Side-chain changes in a minibinder directed at a Petrotoga YkoF domain protein

A protein surface that mixes hydrocarbon with charge poses a chemical problem: a partner must cover the nonpolar groups while compensating any polar groups it strips of water. The site considered here, on a putative thiamin/hydroxymethyl pyrimidine-binding YkoF domain protein from Petrotoga, presents such a mixture across a helix and neighbouring strands and loops. The binder is a helical protein of 92 residues. All structures and statements about binding come from computation, and none from experiment.

Target sequence: MLDGTNNETKKVCDFSCSMALYPLGTDDYVRIISDAIIKLRELKNIEITVGKMNTVVKGSKEDIFKAMNLITDEAQKRGSFALNITISNVCGLT

Starting binder sequence: SKEEKVEKMLAEIRAKIEANGIKIDEKKWEKLREKLEAAAAADEKDLEKKIDDALDAFNEIMKKEKGNEKAIVIAYSFLSMLDAIFIQPLNN

This is the structural model for those sequences.
């Protein structure tokens, strides 16, 4: 039995997850964002880029979902928030 | 040098704050300058504390914006510049 049904292998890469945290109605928004980034840096096996409008995490699917759990858990402790997320597996994003 | 990068950072972030109509208290601005300069001069054991002091000083400048969208974008820019000057070199 030959497994040759796919003539073209789709090229995918590690997951990238762009996260923009918006703490709502607080004087402490700078500190809340900074603390969340510090917690993200504690995660293993991810690459973090602190961009001028967001923070991007690159890694396995499992690790980016762990990162999303972490940032939402930390933000929830501090108050109301909105979080903008984009997830991609396109190569070369970061 | 880190000192030159801090000077550039201060000029850039001040320009962003003013371009968006946010008033800057000069005493708070000078406090931020002092804390960033201390971070640039700090040895490795003291760096985390000096960065934390700079974050507090920046927060005091921005806190009455209450996390509006402009202020949050400016905050991300500040954090990105801190990372480039003080954090990424430690990881290379």

The starting design has no reliably predicted binding mode. Each mutant is built from, and compared with, the current lead, meaning the best design up to that point. Changes are always in the binder.

Glu65Val is expected to be a much stronger binder than the start and becomes the current lead. A defined complex emerges, in which the backbone of this loop residue hydrogen-bonds to target Tyr29. Valine's side chain makes no evident contact, so it may help by shaping the loop or by removing a negative charge near target Asp27 and Asp28.

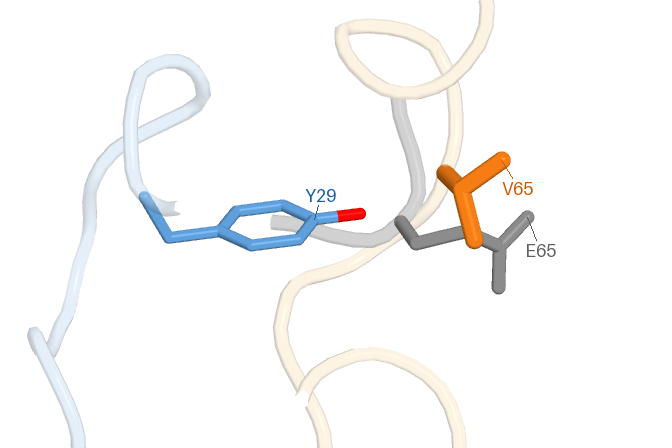
Glu65Val beside target Tyr29, with the old side chain in gray, the new one in orange and target residues in blue. Only one of the repeated predictions is pictured each time, with dashes for its possible hydrogen bonds; a bond that most other predictions lack is treated as absent in the text.

Leu79Asn is expected to give a stronger binder and is carried forward. In helix 4, the leucine rests against target Ile33 and Ser34; the asparagine lies against Ser34 and Ile37 and hydrogen-bonds to Ser34. An amide probably suits this serine because it offers a polar partner that leucine cannot. Binder Leu55 and Asn59 also engage target Arg31, while Met62 and Tyr76 lose packing on target Tyr29 and Lys52, respectively.

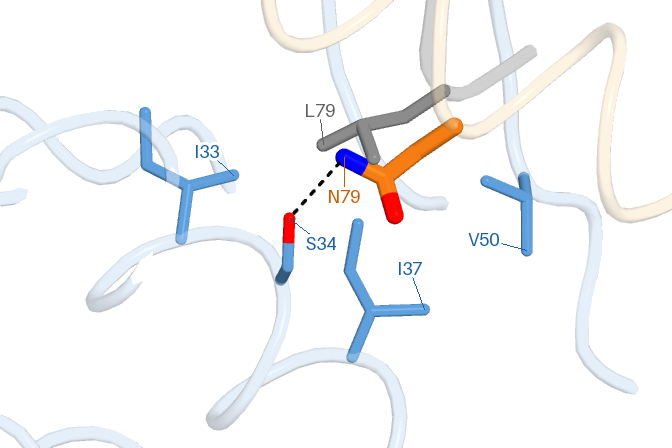
Leu79Asn with target Ile33, Ser34, Ile37 and Val50.

With Lys16Glu, in helix 1, a much weaker binder is expected. The lysine has no persistent target contact, the glutamate only grazes target Lys52, and binder Tyr76 regains its packing on that residue. These contacts do not explain the loss.

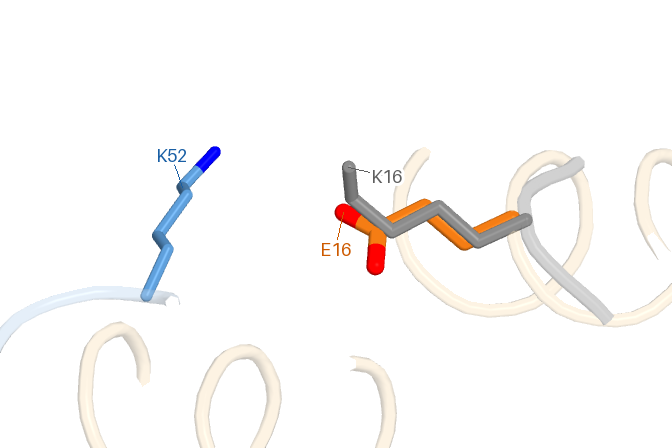
Lys16Glu and target Lys52.

Leu55Arg/Lys63Arg/Ala75Asp is expected to be a much weaker binder, and no dependable complex is predicted. In the current lead, Leu55 lies against target Arg31 and Ser34, Lys63 forms a salt bridge with target Asp28, and Ala75 touches target Val30. Placing arginine beside arginine, or a carboxylate against valine, could each be costly, but the effects cannot be separated.

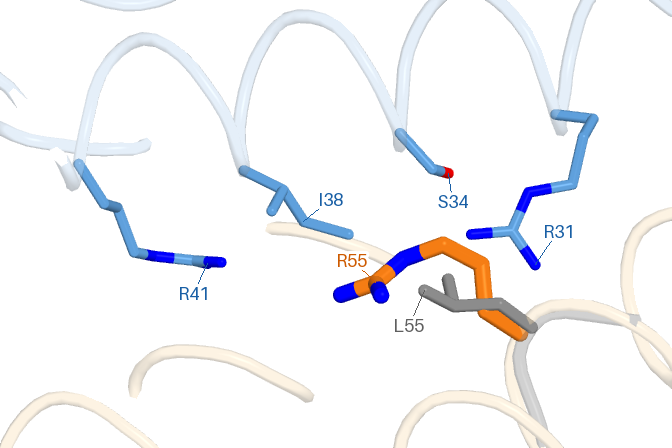
Leu55Arg, overlaid on the earlier design's pose, with target Arg31, Ser34, Ile38 and Arg41.

For Lys63Glu/Ser80Trp/Ile87Val, the expectation is a much weaker binder. Glu63 gives up the salt bridge to target Asp28 and brings acid next to acid. Trp80 still covers target Gly51 and Lys52 but lacks serine's hydrogen bond to the Val50 backbone, and the shorter Val87 scarcely reaches target Arg41. Binder Glu12 also loses its salt bridge to target Lys52. Any of these may contribute.

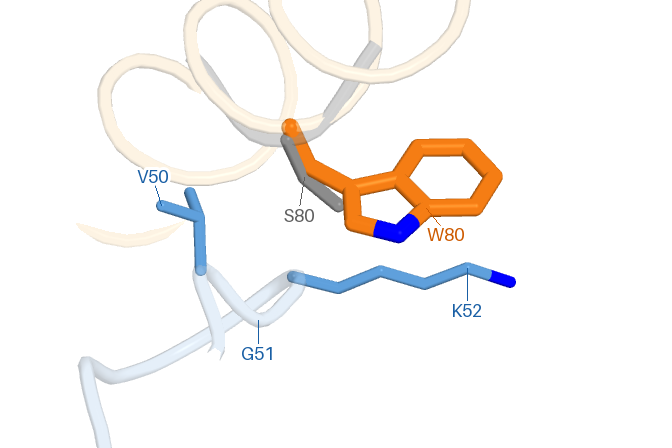
Ser80Trp with target Val50, Gly51 and Lys52.

Ser80Asn is expected to be a stronger binder and becomes the current lead. Like serine, asparagine hydrogen-bonds to the backbone of target Val50 and sits against Gly51 and Lys52. The longer amide may reach that backbone with better geometry, although the contacts alone do not show why it gains. The binder's Glu12 salt bridge is lost here too, which suggests that it is dispensable.

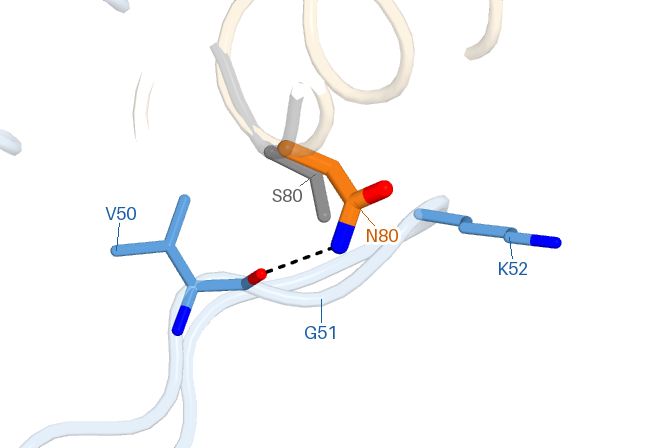
Ser80Asn with target Val50, Gly51 and Lys52.

Asn20Ala/Lys64Pro/Val73Gln is expected to be a comparable binder and is not retained. Positions 20 and 64 have no lasting target contact before or after, and Gln73 leans on target Met53 as valine does. Binder Ile72 loses contact with target Tyr29 without an evident net cost.

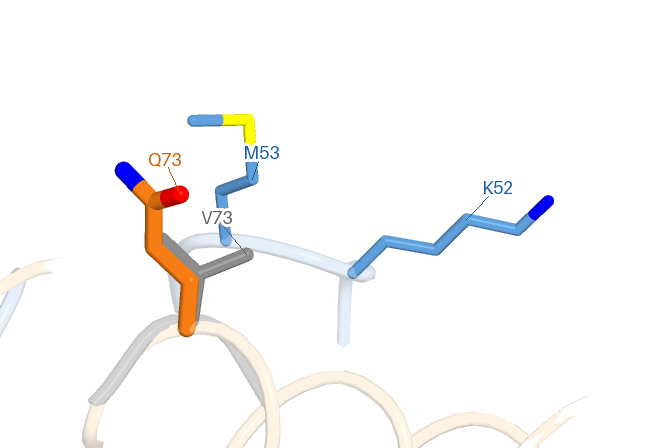
Val73Gln with target Lys52 and Met53.

Glu34Lys leaves expected binding essentially unchanged, and the current lead stands. Neither side chain at this helix 2 position engages the target, which probably explains why the charge reversal is tolerated.

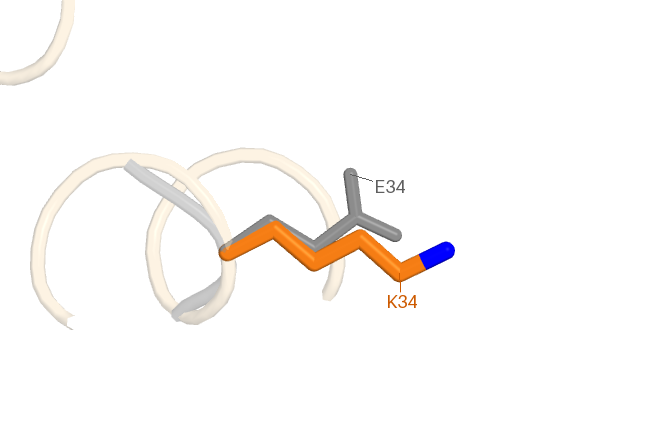
Glu34Lys, with no target residue near enough to draw.

Lys16Glu, now made in the Asn80 background, is expected to be a weaker binder. Neither residue holds a target contact, but binder Ser77 loses a hydrogen bond to the backbone of target Lys52. The repeated penalty suggests an indirect role for Lys16, perhaps in positioning the binder's helices.

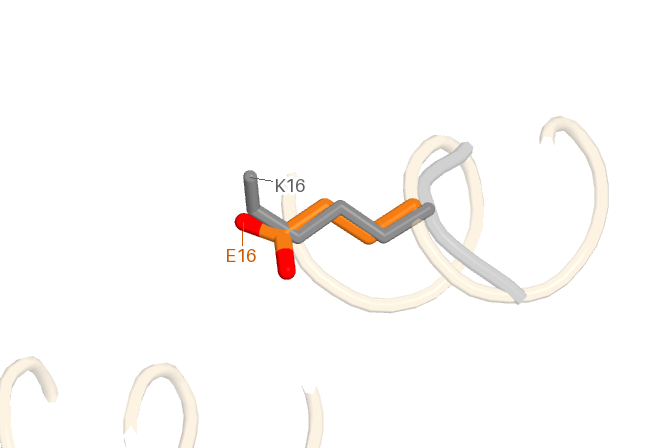
Lys16Glu in the Asn80 background, with no target residue within drawing range.

A much weaker binder is expected from Asn59Asp/Val65Thr/Tyr76Phe, which has no credible predicted pose. In the current lead, Asn59 hydrogen-bonds to target Asp28 and the Arg31 backbone; aspartate lacks the amide donor and may repel Asp28. Tyr76 nestles among target Ala20, Ile33, Ile37, Met53 and Asn54 and hydrogen-bonds to the Leu21 backbone, using a hydroxyl that phenylalanine lacks. Threonine makes the loop that meets target Tyr29 more polar. No change can be singled out.

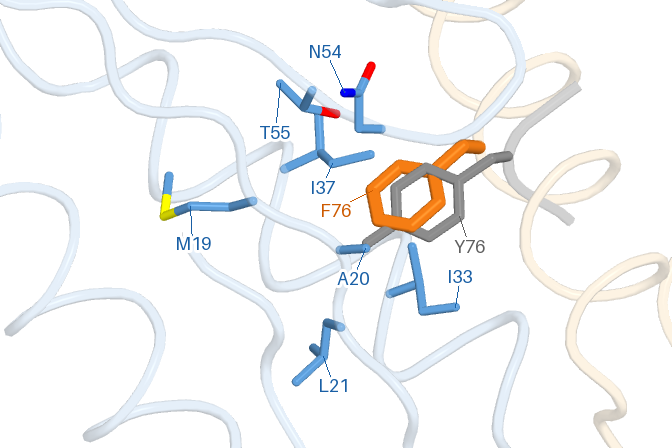
Tyr76Phe with surrounding target residues, including Ala20, Leu21, Ile33, Ile37 and Asn54.

Lys8Glu is expected to be neither a stronger nor a weaker binder and is set aside. This helix 1 position stays clear of the target with either charge, so the sensitivity at position 16 does not appear to extend to the whole helix.

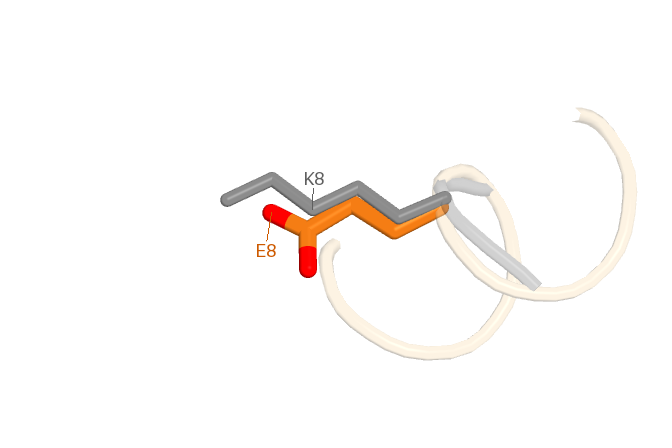
Lys8Glu, with no target residue close enough to show.

Glu60Asp/Val73Gln/Ala75Val is expected to be a stronger binder, and all three changes enter the current lead. Position 60 stays off the target, and Gln73 only brushes target Lys52 and Met53. Whereas Ala75 touches only target Val30, Val75 reaches Tyr29, Val30 and Ile33. Fuller coverage of this nonpolar patch is a plausible source of the gain, though the change is not tested alone. The backbone of binder Asp52 also gains a hydrogen bond to target Arg31. In exchange, binder Asn59 loses its bond to the Arg31 backbone, Lys63 its salt bridge and Ile72 its contact with Tyr29.

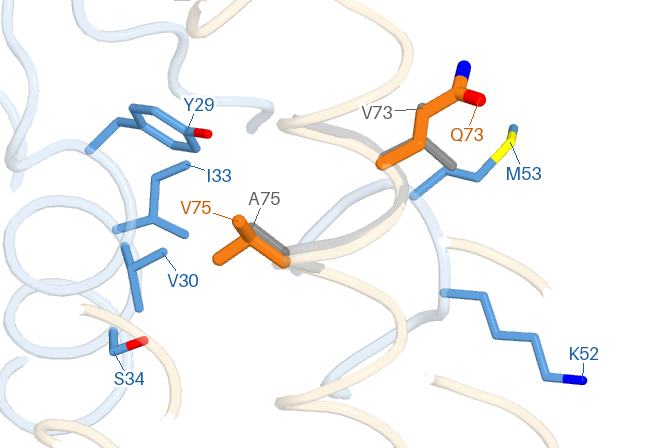
Ala75Val and Val73Gln with target Tyr29, Val30, Ile33, Ser34, Lys52 and Met53.

Met62Phe, in helix 3, is expected to yield a weaker binder. Methionine touches target Val30 while its backbone hydrogen-bonds to Tyr29; phenylalanine contacts both residues but loses that bond. The rigid ring may displace the backbone, and the return of the binder's Lys63 salt bridge and Ile72 packing does not compensate.

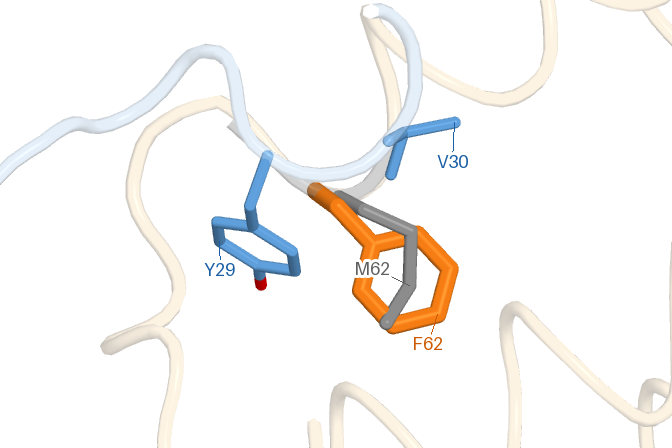
Met62Phe with target Tyr29 and Val30.

With Lys63Arg, a binder of similar strength is expected, and lysine stays. The lysine hardly reaches target Asp27 and Asp28, whereas arginine lies against Asp27 and forms a salt bridge with Asp28. This ion pair apparently adds little, perhaps because water competes for it. The result also suggests that Arg63 is not the main liability in Leu55Arg/Lys63Arg/Ala75Asp.

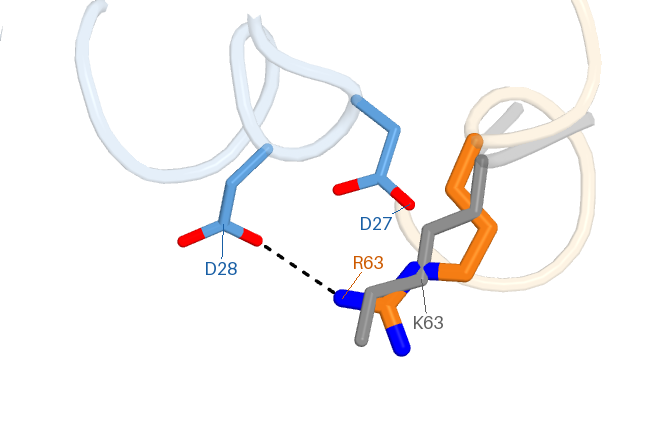
Lys63Arg with target Asp27 and Asp28.

Tyr76Gln/Ile87Gln/Asn91Gln is expected to be a much weaker binder. Gln76 hydrogen-bonds to target Thr55 and the backbones of Gly51 and Asn54, but abandons tyrosine's bond to Leu21 and its packing on Ile33 and Ile37. Gln87 loses isoleucine's contact with target Arg41, and position 91 remains uninvolved. Binder Asp52 also loses its backbone bond to target Arg31 and sits near the like-charged Asp35. New hydrogen bonds seem not to make up for lost nonpolar contact, although the changes are confounded.

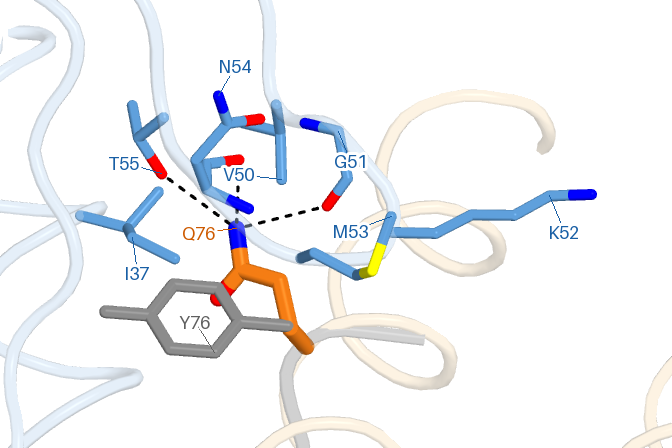
Tyr76Gln with target Ile37 and the stretch from Val50 to Thr55.

Val65Ile makes no appreciable difference to expected binding, so valine is kept. The backbone hydrogen bond to target Tyr29 persists, consistent with either branched, nonpolar residue supporting the same loop shape.

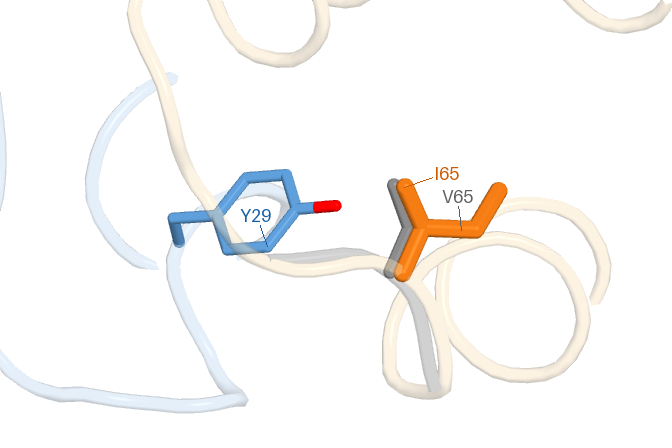
Val65Ile beside target Tyr29.

From Asp83Trp, in helix 4, a weaker binder is expected. Aspartate touches target Val50 and forms a salt bridge with Arg41. Tryptophan spreads over Ile37, Ile38, Arg41, Ile48 and Val50 but cannot pair with the charge, and binder Asp52 loses its backbone bond to target Arg31. The ion pair appears to be worth more here than broader packing.

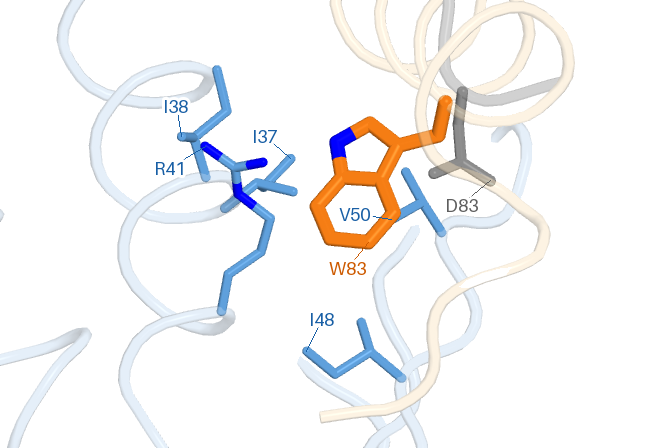
Asp83Trp with target Ile37, Ile38, Arg41, Ile48 and Val50.

Ala71Leu/Gln73Arg/Asn79Ser is expected to be a much weaker binder, and the prediction no longer settles on a pose. Leucine may crowd target Tyr29, which Ala71 already touches; arginine brings positive charge near target Lys52; and serine may be too short to reproduce the contacts of Asn79 with target Ser34 and Ile37. Their individual shares are unknown.

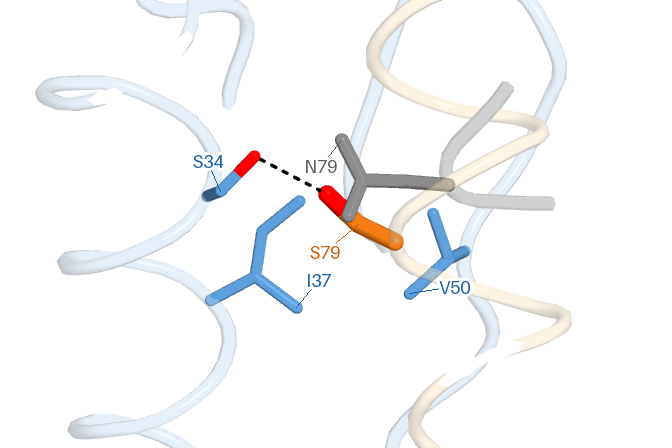
Asn79Ser with target Ser34, Ile37 and Val50.

Asn80His is expected to be an equivalent binder, and asparagine remains. Histidine preserves the hydrogen bond to the backbone of target Val50 and the contacts with Gly51 and Lys52, suggesting that its ring can stand in for the amide.

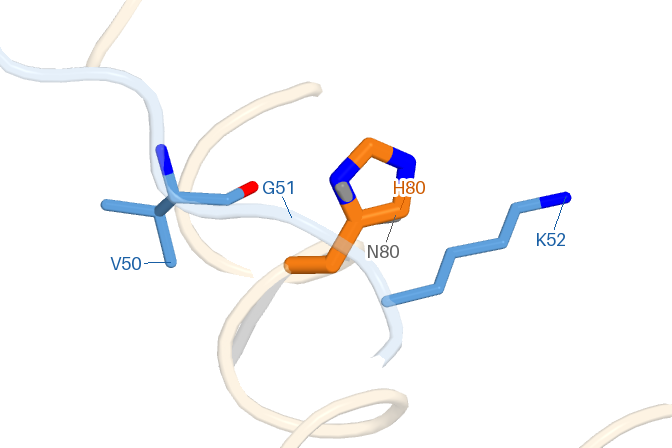
Asn80His with target Val50, Gly51 and Lys52.

The best design overall is Glu60Asp/Glu65Val/Val73Gln/Ala75Val/Leu79Asn/Ser80Asn. It is expected to be a much stronger binder than the start and has a confidently predicted interface.

Final binder sequence: SKEEKVEKMLAEIRAKIEANGIKIDEKKWEKLREKLEAAAAADEKDLEKKIDDALDAFNDIMKKVKGNEKAIQIVYSFNNMLDAIFIQPLNN

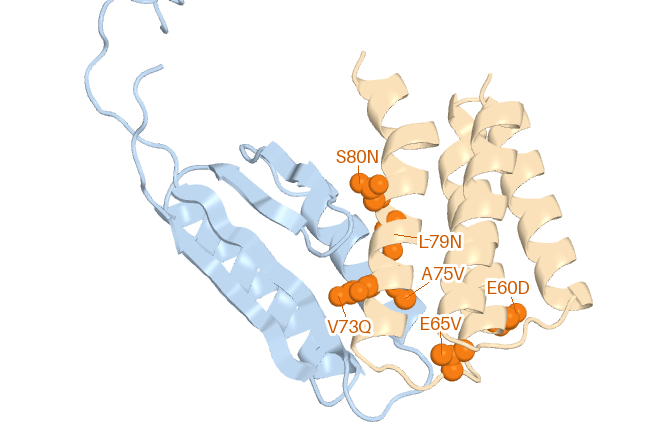
The whole final complex, with the target in pale blue, the binder in pale orange and side chains that differ from the start as orange spheres.

The predictions favor an interface carried by binder helices 3 and 4 and the loop between them. Target Tyr29, Val30 and Ile33 are best met by fitted nonpolar residues, here Phe58, Met62, Ala71, Ile72 and Val75. Valine or isoleucine suits position 65, whose backbone joins that of Met62 in bonding to Tyr29. Tyr76 supplies both a ring against target Ile33 and Ile37 and a hydroxyl for the Leu21 backbone, although its role is never tested alone.

Around this core, the predictions favor matched polar groups: Asn79 for target Ser34, asparagine or histidine at 80 for the Val50 backbone, and Asp83 for Arg41, with Ile87 alongside. Binder Asp52 and Asp56 pair with target Arg31 next to Leu55, and Asn59 bonds to target Asp28. Lysine and arginine serve equally at 63. The changes to avoid are glutamate at 16 or 65, phenylalanine at 62, tryptophan at 83 and leucine at 79. Evidence from combined changes also argues against like charges facing the target, a carboxylate against its nonpolar patch, and replacing Tyr76.